# Side-chain preferences of a minibinder against a DUF4019 domain-containing protein

The surface covered by this 89-residue minibinder comprised a sheet, neighbouring helices and a proline-bearing loop of its target, a DUF4019 domain-containing protein. Every structure and binding outcome described here was computed, with none measured experimentally.

Target sequence: MRRWISCMAISLSLLSGTALAADQNTHEAADRWVQTIDQGNFGQSWKDADAGFQANVSEIQWTQTLQQIAAQTGKMLKREFKSEEVKSDLPGAPAGKFKFVVYQTAFEKAPQVTETVVLIETKDGSWKVTGYFLK

Starting binder sequence: SIYINILLPMPKKYAKEVNKLFVKLAIAIDEGNDEEFRKTAEETFSYIKKDKDAVENFEELVKIFFKDEENYEELMEILQKAKKKILSQ

This is the structural model for those sequences.
């Protein structure tokens, strides 16, 4: 009885935990995207971005920009989520919801960087990156 | 210091120039240069002043991107003064 309950509880916890974690992370798309950059997959970060982003900067130019930034910052050491804010229908912007996800990030050569990832909501309710700001 | 801005969510007509000016605002903030912040804000408002949606959009983006600055309230005071000066002309 005790071993059977433990096995069933572990399996149910894993499935429930996975589903709950996915449903509770309101900035998961931004987390995933900045992790792509952390791994040095700069071209992939462009491919994963919104069509509006892609129309405004080429994959080559984006990759070169991130290479220059990485040379200045070194590797990411620690990223801390700070805030998120949703804005609907910003005046004059493309229609829809925008999400601004803010991190405080330490890099090897730049210990206090504020990263802001801007996302736009797609028709299926997912979020794609449409902007990135470092300070 | 590191500054990058790719595609602010604002009217495409203004995005290229306002992106450049937004980076100048960030540099001025990092340097503690309130005069350069004011001048850059005035330049931005002058550029977009005939489009009320663009003016409101720019103000919202400044608030969103710089809300965690230690001198945020001072920066917002300067921004509002710059807006008043330019839009009253």

The binder's N-terminal strand lay beside target W62 and L134, while its first helix met target F133. Its third helix ran from target P91 across F100 to the terminal K135. Each mutant was compared with the parent, meaning the best design at that point, and its changes were carried forward only where stated.

## The face of the target's sheet

The first mutant changed P to W at position 9, where the binder's loop proline rested against target L90, F98, F100 and V118. Judged against the parent, it showed diminished predicted binding. Tryptophan kept those partners and added target A93, but binder P11 and D53 lost touch with target G92 and P91, respectively. The large ring probably displaced the surrounding loops.

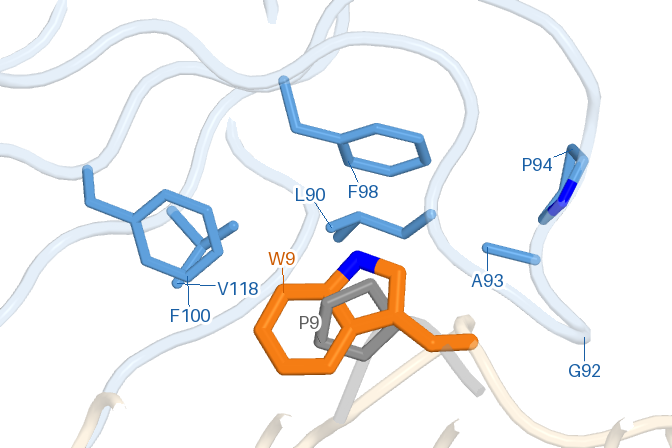
P to W at position 9, with the old side chain gray, the new one orange, and target residues including L90, F98, F100 and V118 blue. Each close-up shows one of several predicted models, with close polar atoms joined by dashes; a bond that most other predictions lack is treated as absent in the text.

A change of F to Q at position 65 replaced a third-helix ring that touched target F100, T116 and F133. Predicted binding was weaker. Glutamine retained only target F133, which binder F66 no longer reached. A polar amide was presumably a poor cover for this largely hydrophobic patch.

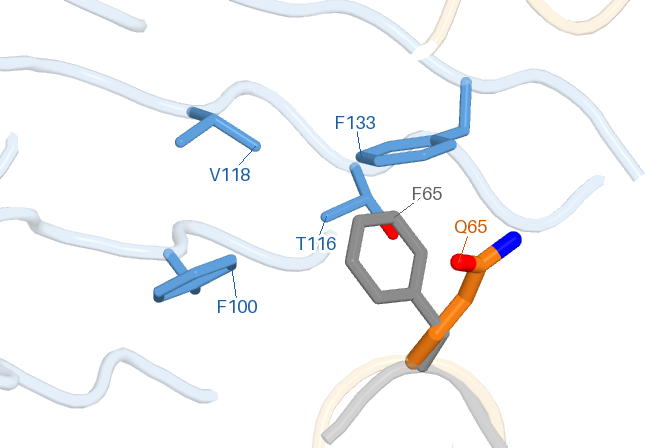
F to Q at position 65, beside target F100, T116 and F133.

## The target's terminal strand and neighbouring helices

In the binder's strand, I to L at position 4 altered a residue contacting target W62, I69, F133 and L134. In modelled binding this was an improvement, and the mutant became the parent. Leucine lay against target W62, Y132 and L134 and formed a backbone hydrogen bond with L134. Moving the side-chain branch away from the backbone may have let the strands pair more closely.

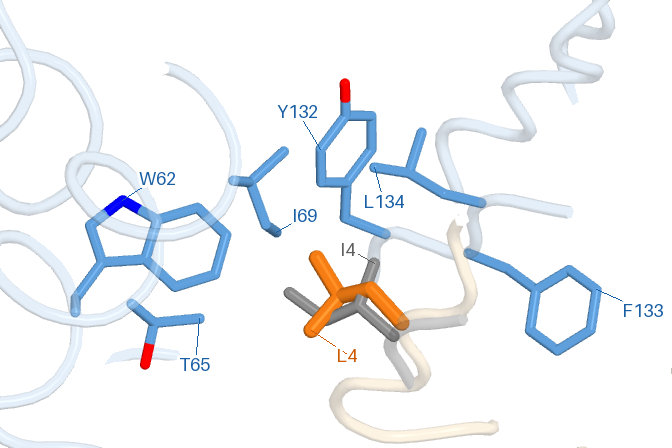
I to L at position 4, among target W62, I69, Y132 and L134.

The change of A to E at position 26 affected a first-helix residue lying against target K135. It was predicted to lower affinity. Glutamate only grazed target L134 and K135, forming no salt bridge, and binder F66 lost its contact with that lysine. The site may have been too cramped to exploit the complementary charge.

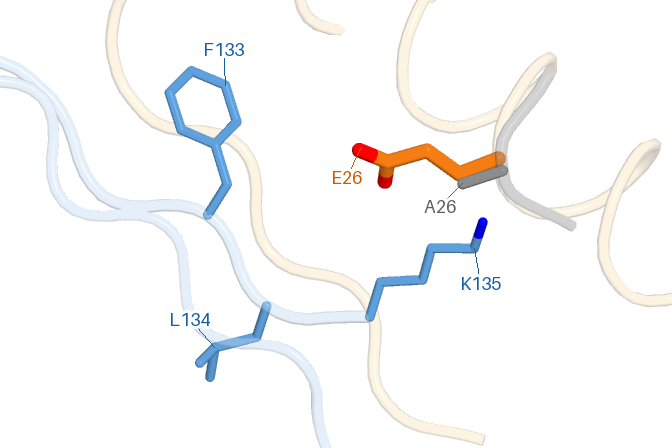
A to E at position 26, near target F133, L134 and K135.

With I to V at position 6, the binder's strand was trimmed where it touched target F53 and W62 and shared a backbone hydrogen bond with Y132. This conferred improved predicted binding and was carried forward alongside leucine 4. Valine preserved all those interactions, while binder D30 gained contact with target K135. The local contacts did not explain the benefit.

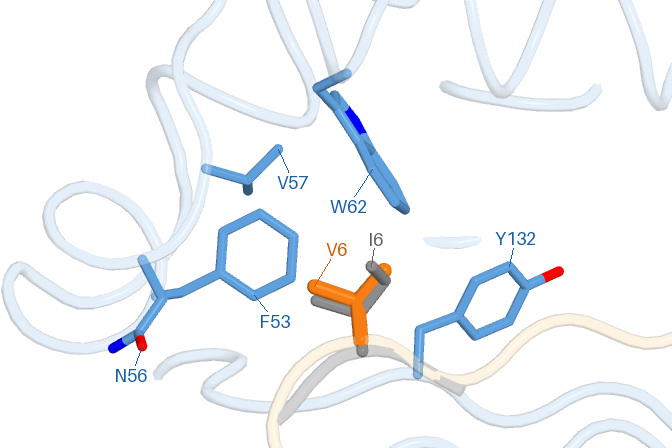
I to V at position 6, beside target F53, W62 and Y132.

## The charged rim and the proline-bearing loop

One mutant combined M to L at position 10 with K to N at position 67. The methionine had brushed target G92 and A93, and the lysine had formed a salt bridge with target E85. Computed binding was weaker. Leucine remained peripheral and asparagine found no stable partner, although binder D68 gained a salt bridge to target K135. Losing the original charge pair was a plausible cause, but neither change was tested alone.

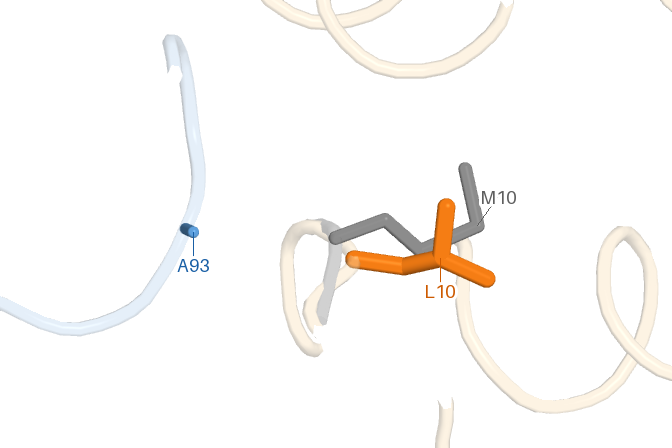
M to L at position 10, near target A93.

A change of D to E at position 30 lengthened a first-helix acid that leaned on target K135 and formed a salt bridge with it. This was a step backward in predicted binding. Glutamate made no lasting target contact, and binder A26 also parted from the lysine. The extra methylene probably carried the charge out of position.

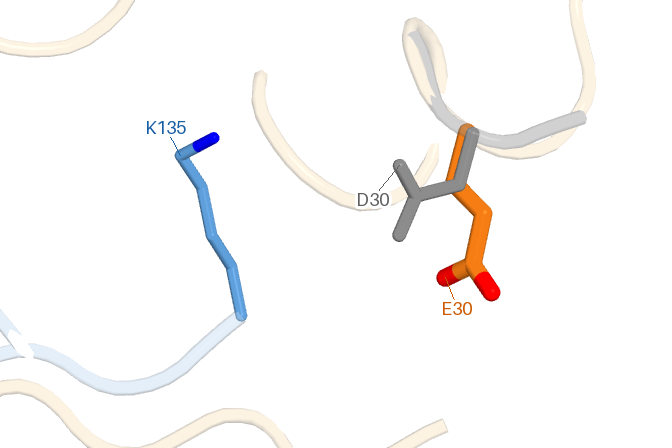
D to E at position 30, with target K135.

Another mutant paired N to I at position 5 with P to Y at position 11, where the original residues touched target F133 and G92, respectively. The pair was predicted to lower affinity greatly. Isoleucine kept target F133, and tyrosine spread over target G92, A93 and P94, hydrogen bonding to the loop's backbone. However, binder L7 lost target F53 and N56, and binder I2 lost target Q72. Removing proline's rigidity may have unsettled the segment, though the two changes could not be separated.

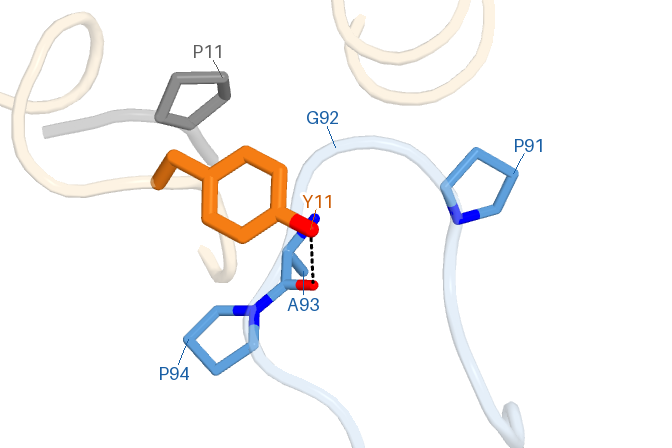
P to Y at position 11, beside target P91, G92, A93 and P94.

## The paired strands and their flanking contacts

The reversal of L to I at position 4 replaced a leucine that now touched target W62, I69, Y132 and L134 and hydrogen bonded to the L134 backbone. Relative to the parent, predicted binding was diminished. Isoleucine contacted target W62, T65, I69 and L134 but lacked the hydrogen bond, supporting the inference that leucine aided strand pairing.

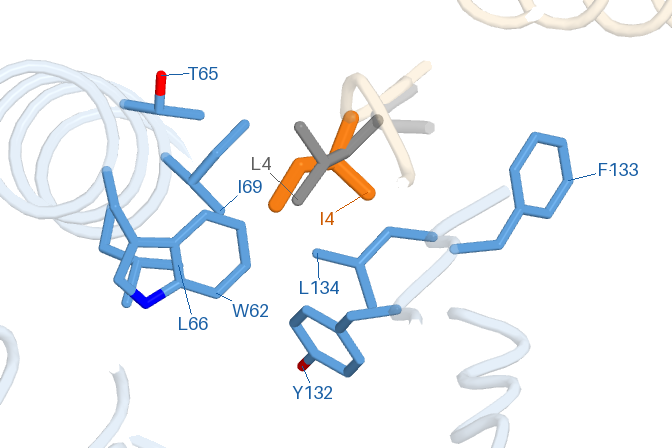
L to I at position 4, among target W62, T65, I69 and L134.

In the third helix, D to T at position 53 changed a residue resting on target P91. Modelled binding was weaker. Threonine kept that contact, but the distant N-terminal contacts shifted, and binder V6 lost its backbone hydrogen bond to target Y132. That loss may have mattered, although its link to the change was unclear.

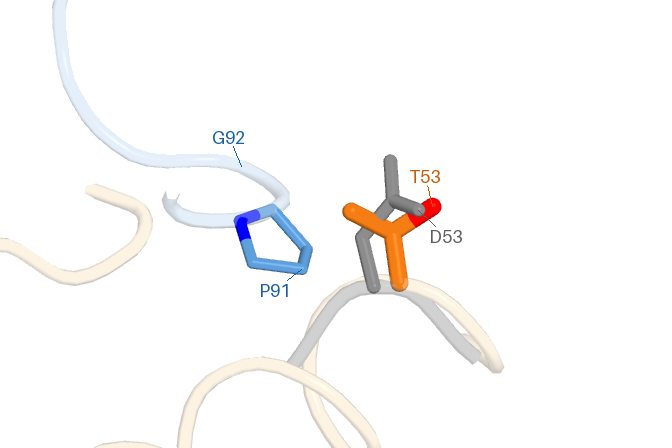
D to T at position 53, near target P91 and G92.

The change of V to W at position 6 enlarged the residue that met target F53 and W62 and paired with the Y132 backbone. It was neither a gain nor a loss in predicted binding, so valine stayed. Tryptophan held those interactions and reached target V57, while binder L4 lost target W62. The two effects may have cancelled.

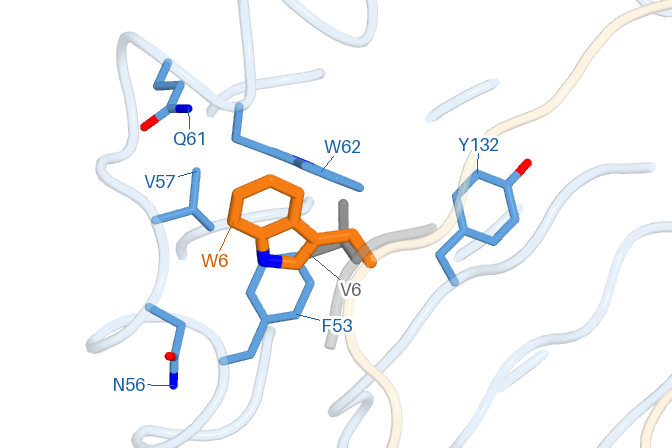
V to W at position 6, beside target F53, V57, W62 and Y132.

A double mutant carried L to A at position 4 and N to F at position 5. Leucine had engaged target W62, I69, Y132 and L134, and asparagine had touched target F133. The combination was computed to be affinity-lowering. Alanine kept only target L134, without the backbone bond, and phenylalanine met target V57 and W62 instead of F133. This suggested a repositioned strand, to which either change could have contributed.

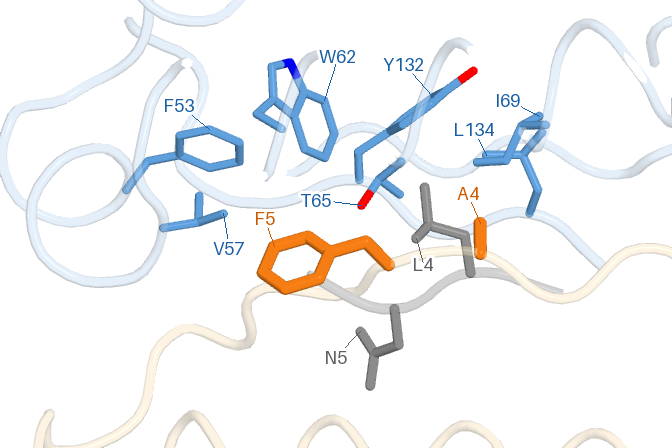
L to A at position 4 and N to F at position 5, with target V57, W62, I69 and L134.

With V to L at position 6, the contact with target F53, W62 and the Y132 backbone was varied again. The change conferred poorer predicted binding than the parent's. Leucine retained target W62 and the backbone bond but lost F53, and binder D30 no longer lay against target K135. Since tryptophan had been tolerated, shape was a likelier cause than size.

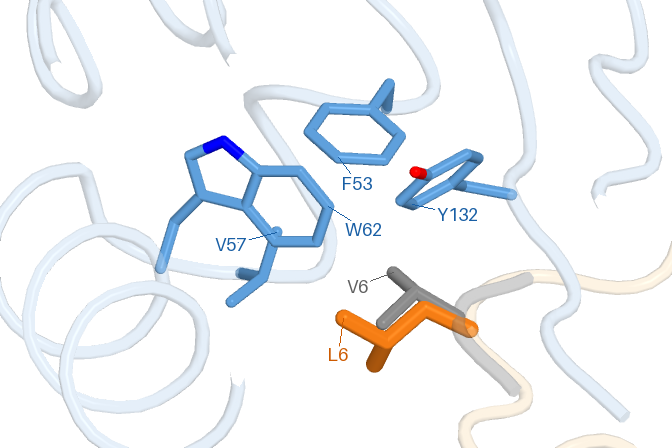
V to L at position 6, beside target F53, W62 and Y132.

A change of L to K at position 4 placed a charge where leucine had contacted target W62, I69, Y132 and L134. Predicted binding was far weaker. Lysine touched only target I69, the backbone bond to L134 vanished, and binder V6 lost target F53. The cost of burying a charge among hydrophobic residues probably drew the strand away.

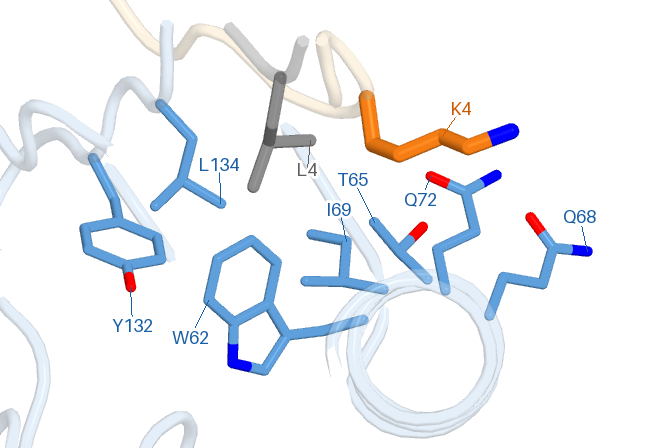
L to K at position 4, among target W62, I69, Y132 and L134.

## The target's C terminus

The change of A to M at position 26 put a long nonpolar side chain where alanine had touched target K135. In modelled binding it was a large step backward. Methionine reached target F133 and K135, but binder F22 and F66 both lost F133, and binder P9 lost target V118. Together with the glutamate result, this pointed to crowding by longer side chains.

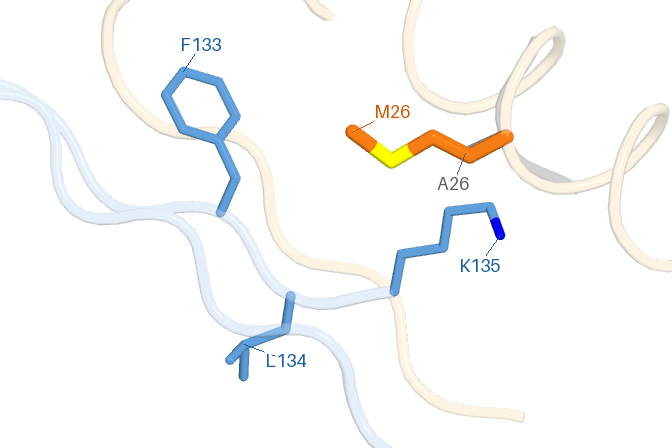
A to M at position 26, near target F133, L134 and K135.

Nearby, F to W at position 66 enlarged a third-helix ring lying against target F133 and K135. It was predicted to preserve affinity and was not adopted. Tryptophan kept both partners, suggesting that either aromatic could serve. Binder A26 and D30 lost target K135, salt bridge included, so that bridge appeared dispensable in this setting.

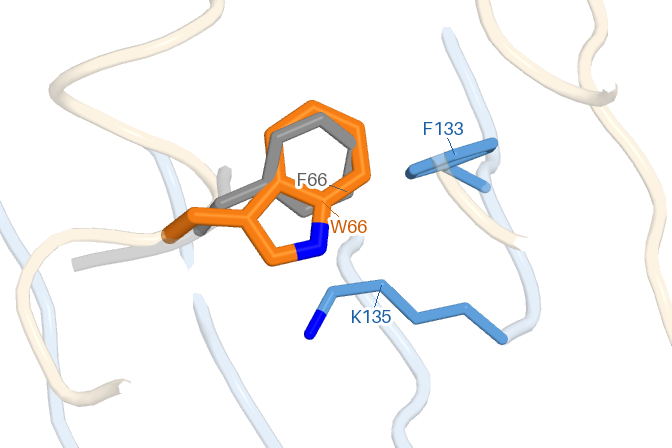
F to W at position 66, with target F133 and K135.

## The loops of both partners

A change of E to Y at position 56 replaced a third-helix glutamate that touched target P91. Judged against the parent, predicted binding was essentially unchanged, and glutamate stayed. Tyrosine kept target P91 and hydrogen bonded to D89, while binder P9 lost target V118. A bond at the rim, competing with water, may have added little.

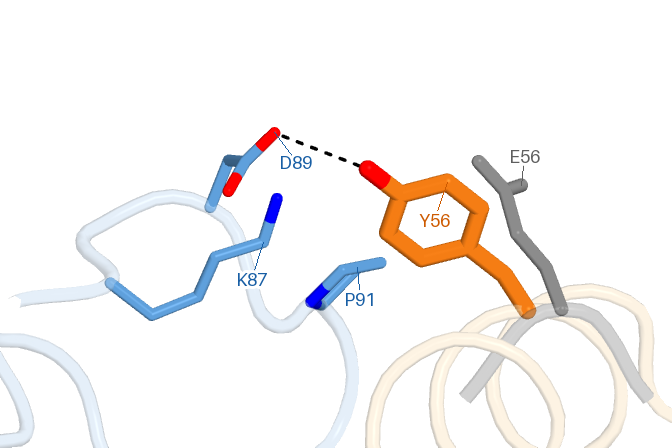
E to Y at position 56, near target K87, D89 and P91.

In the loop after the binder's strand, L to G at position 7 accompanied M to F at position 10. Leucine had rested against target F53 and N56, whereas methionine had only skimmed target G92 and A93. Predicted binding was stronger, and both changes were kept. Glycine made only glancing contact with target N56, T130 and G131, and phenylalanine stayed as peripheral as methionine. These contacts did not account for the gain. Glycine may have eased the backbone's turn, but neither change was isolated.

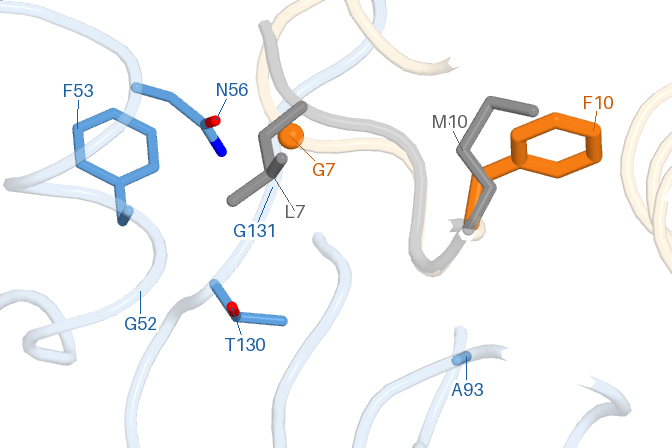
L to G at position 7 and M to F at position 10, with target F53, N56, A93, T130 and G131.

## The interface as a whole

The best design in the series carried leucine 4, valine 6, glycine 7 and phenylalanine 10. Its predicted binding was far better than that of the starting design, and its interface was modelled with confidence.

Final binder sequence: SIYLNVGLPFPKKYAKEVNKLFVKLAIAIDEGNDEEFRKTAEETFSYIKKDKDAVENFEELVKIFFKDEENYEELMEILQKAKKKILSQ

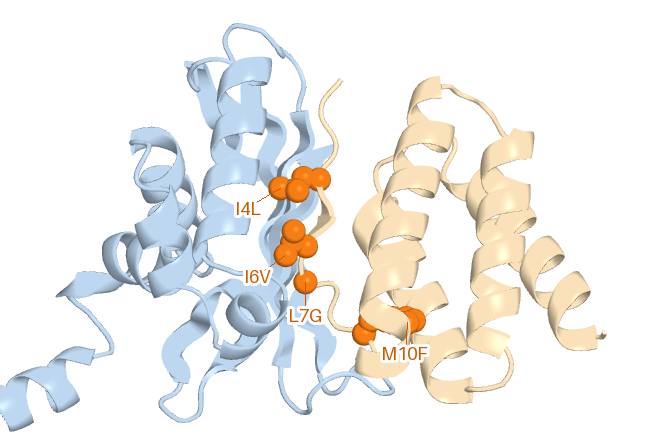
The final complex, with the target pale blue, the binder pale orange, and side chains differing from the start shown as orange spheres.

The predictions favored a binder strand paired with the backbone of target Y132 and L134. Leucine suited position 4 better than isoleucine and far better than lysine. Position 6 favored valine over isoleucine or leucine, with tryptophan about equal to valine. Over the sheet around target F100 and F133, the models preferred a compact proline at position 9 and phenylalanine at 65, and accepted phenylalanine or tryptophan at 66. Beside target K135, they favored a small alanine at position 26 and aspartate at 30, and beside target P91, aspartate at position 53. Support for binder G7, F10, P11 and K67 came only from paired changes.

The changes to avoid, by these predictions, were a positive charge at position 4, a polar amide at 65, and added bulk at 9 or 26, where a larger side chain gained contacts while its neighbours lost theirs.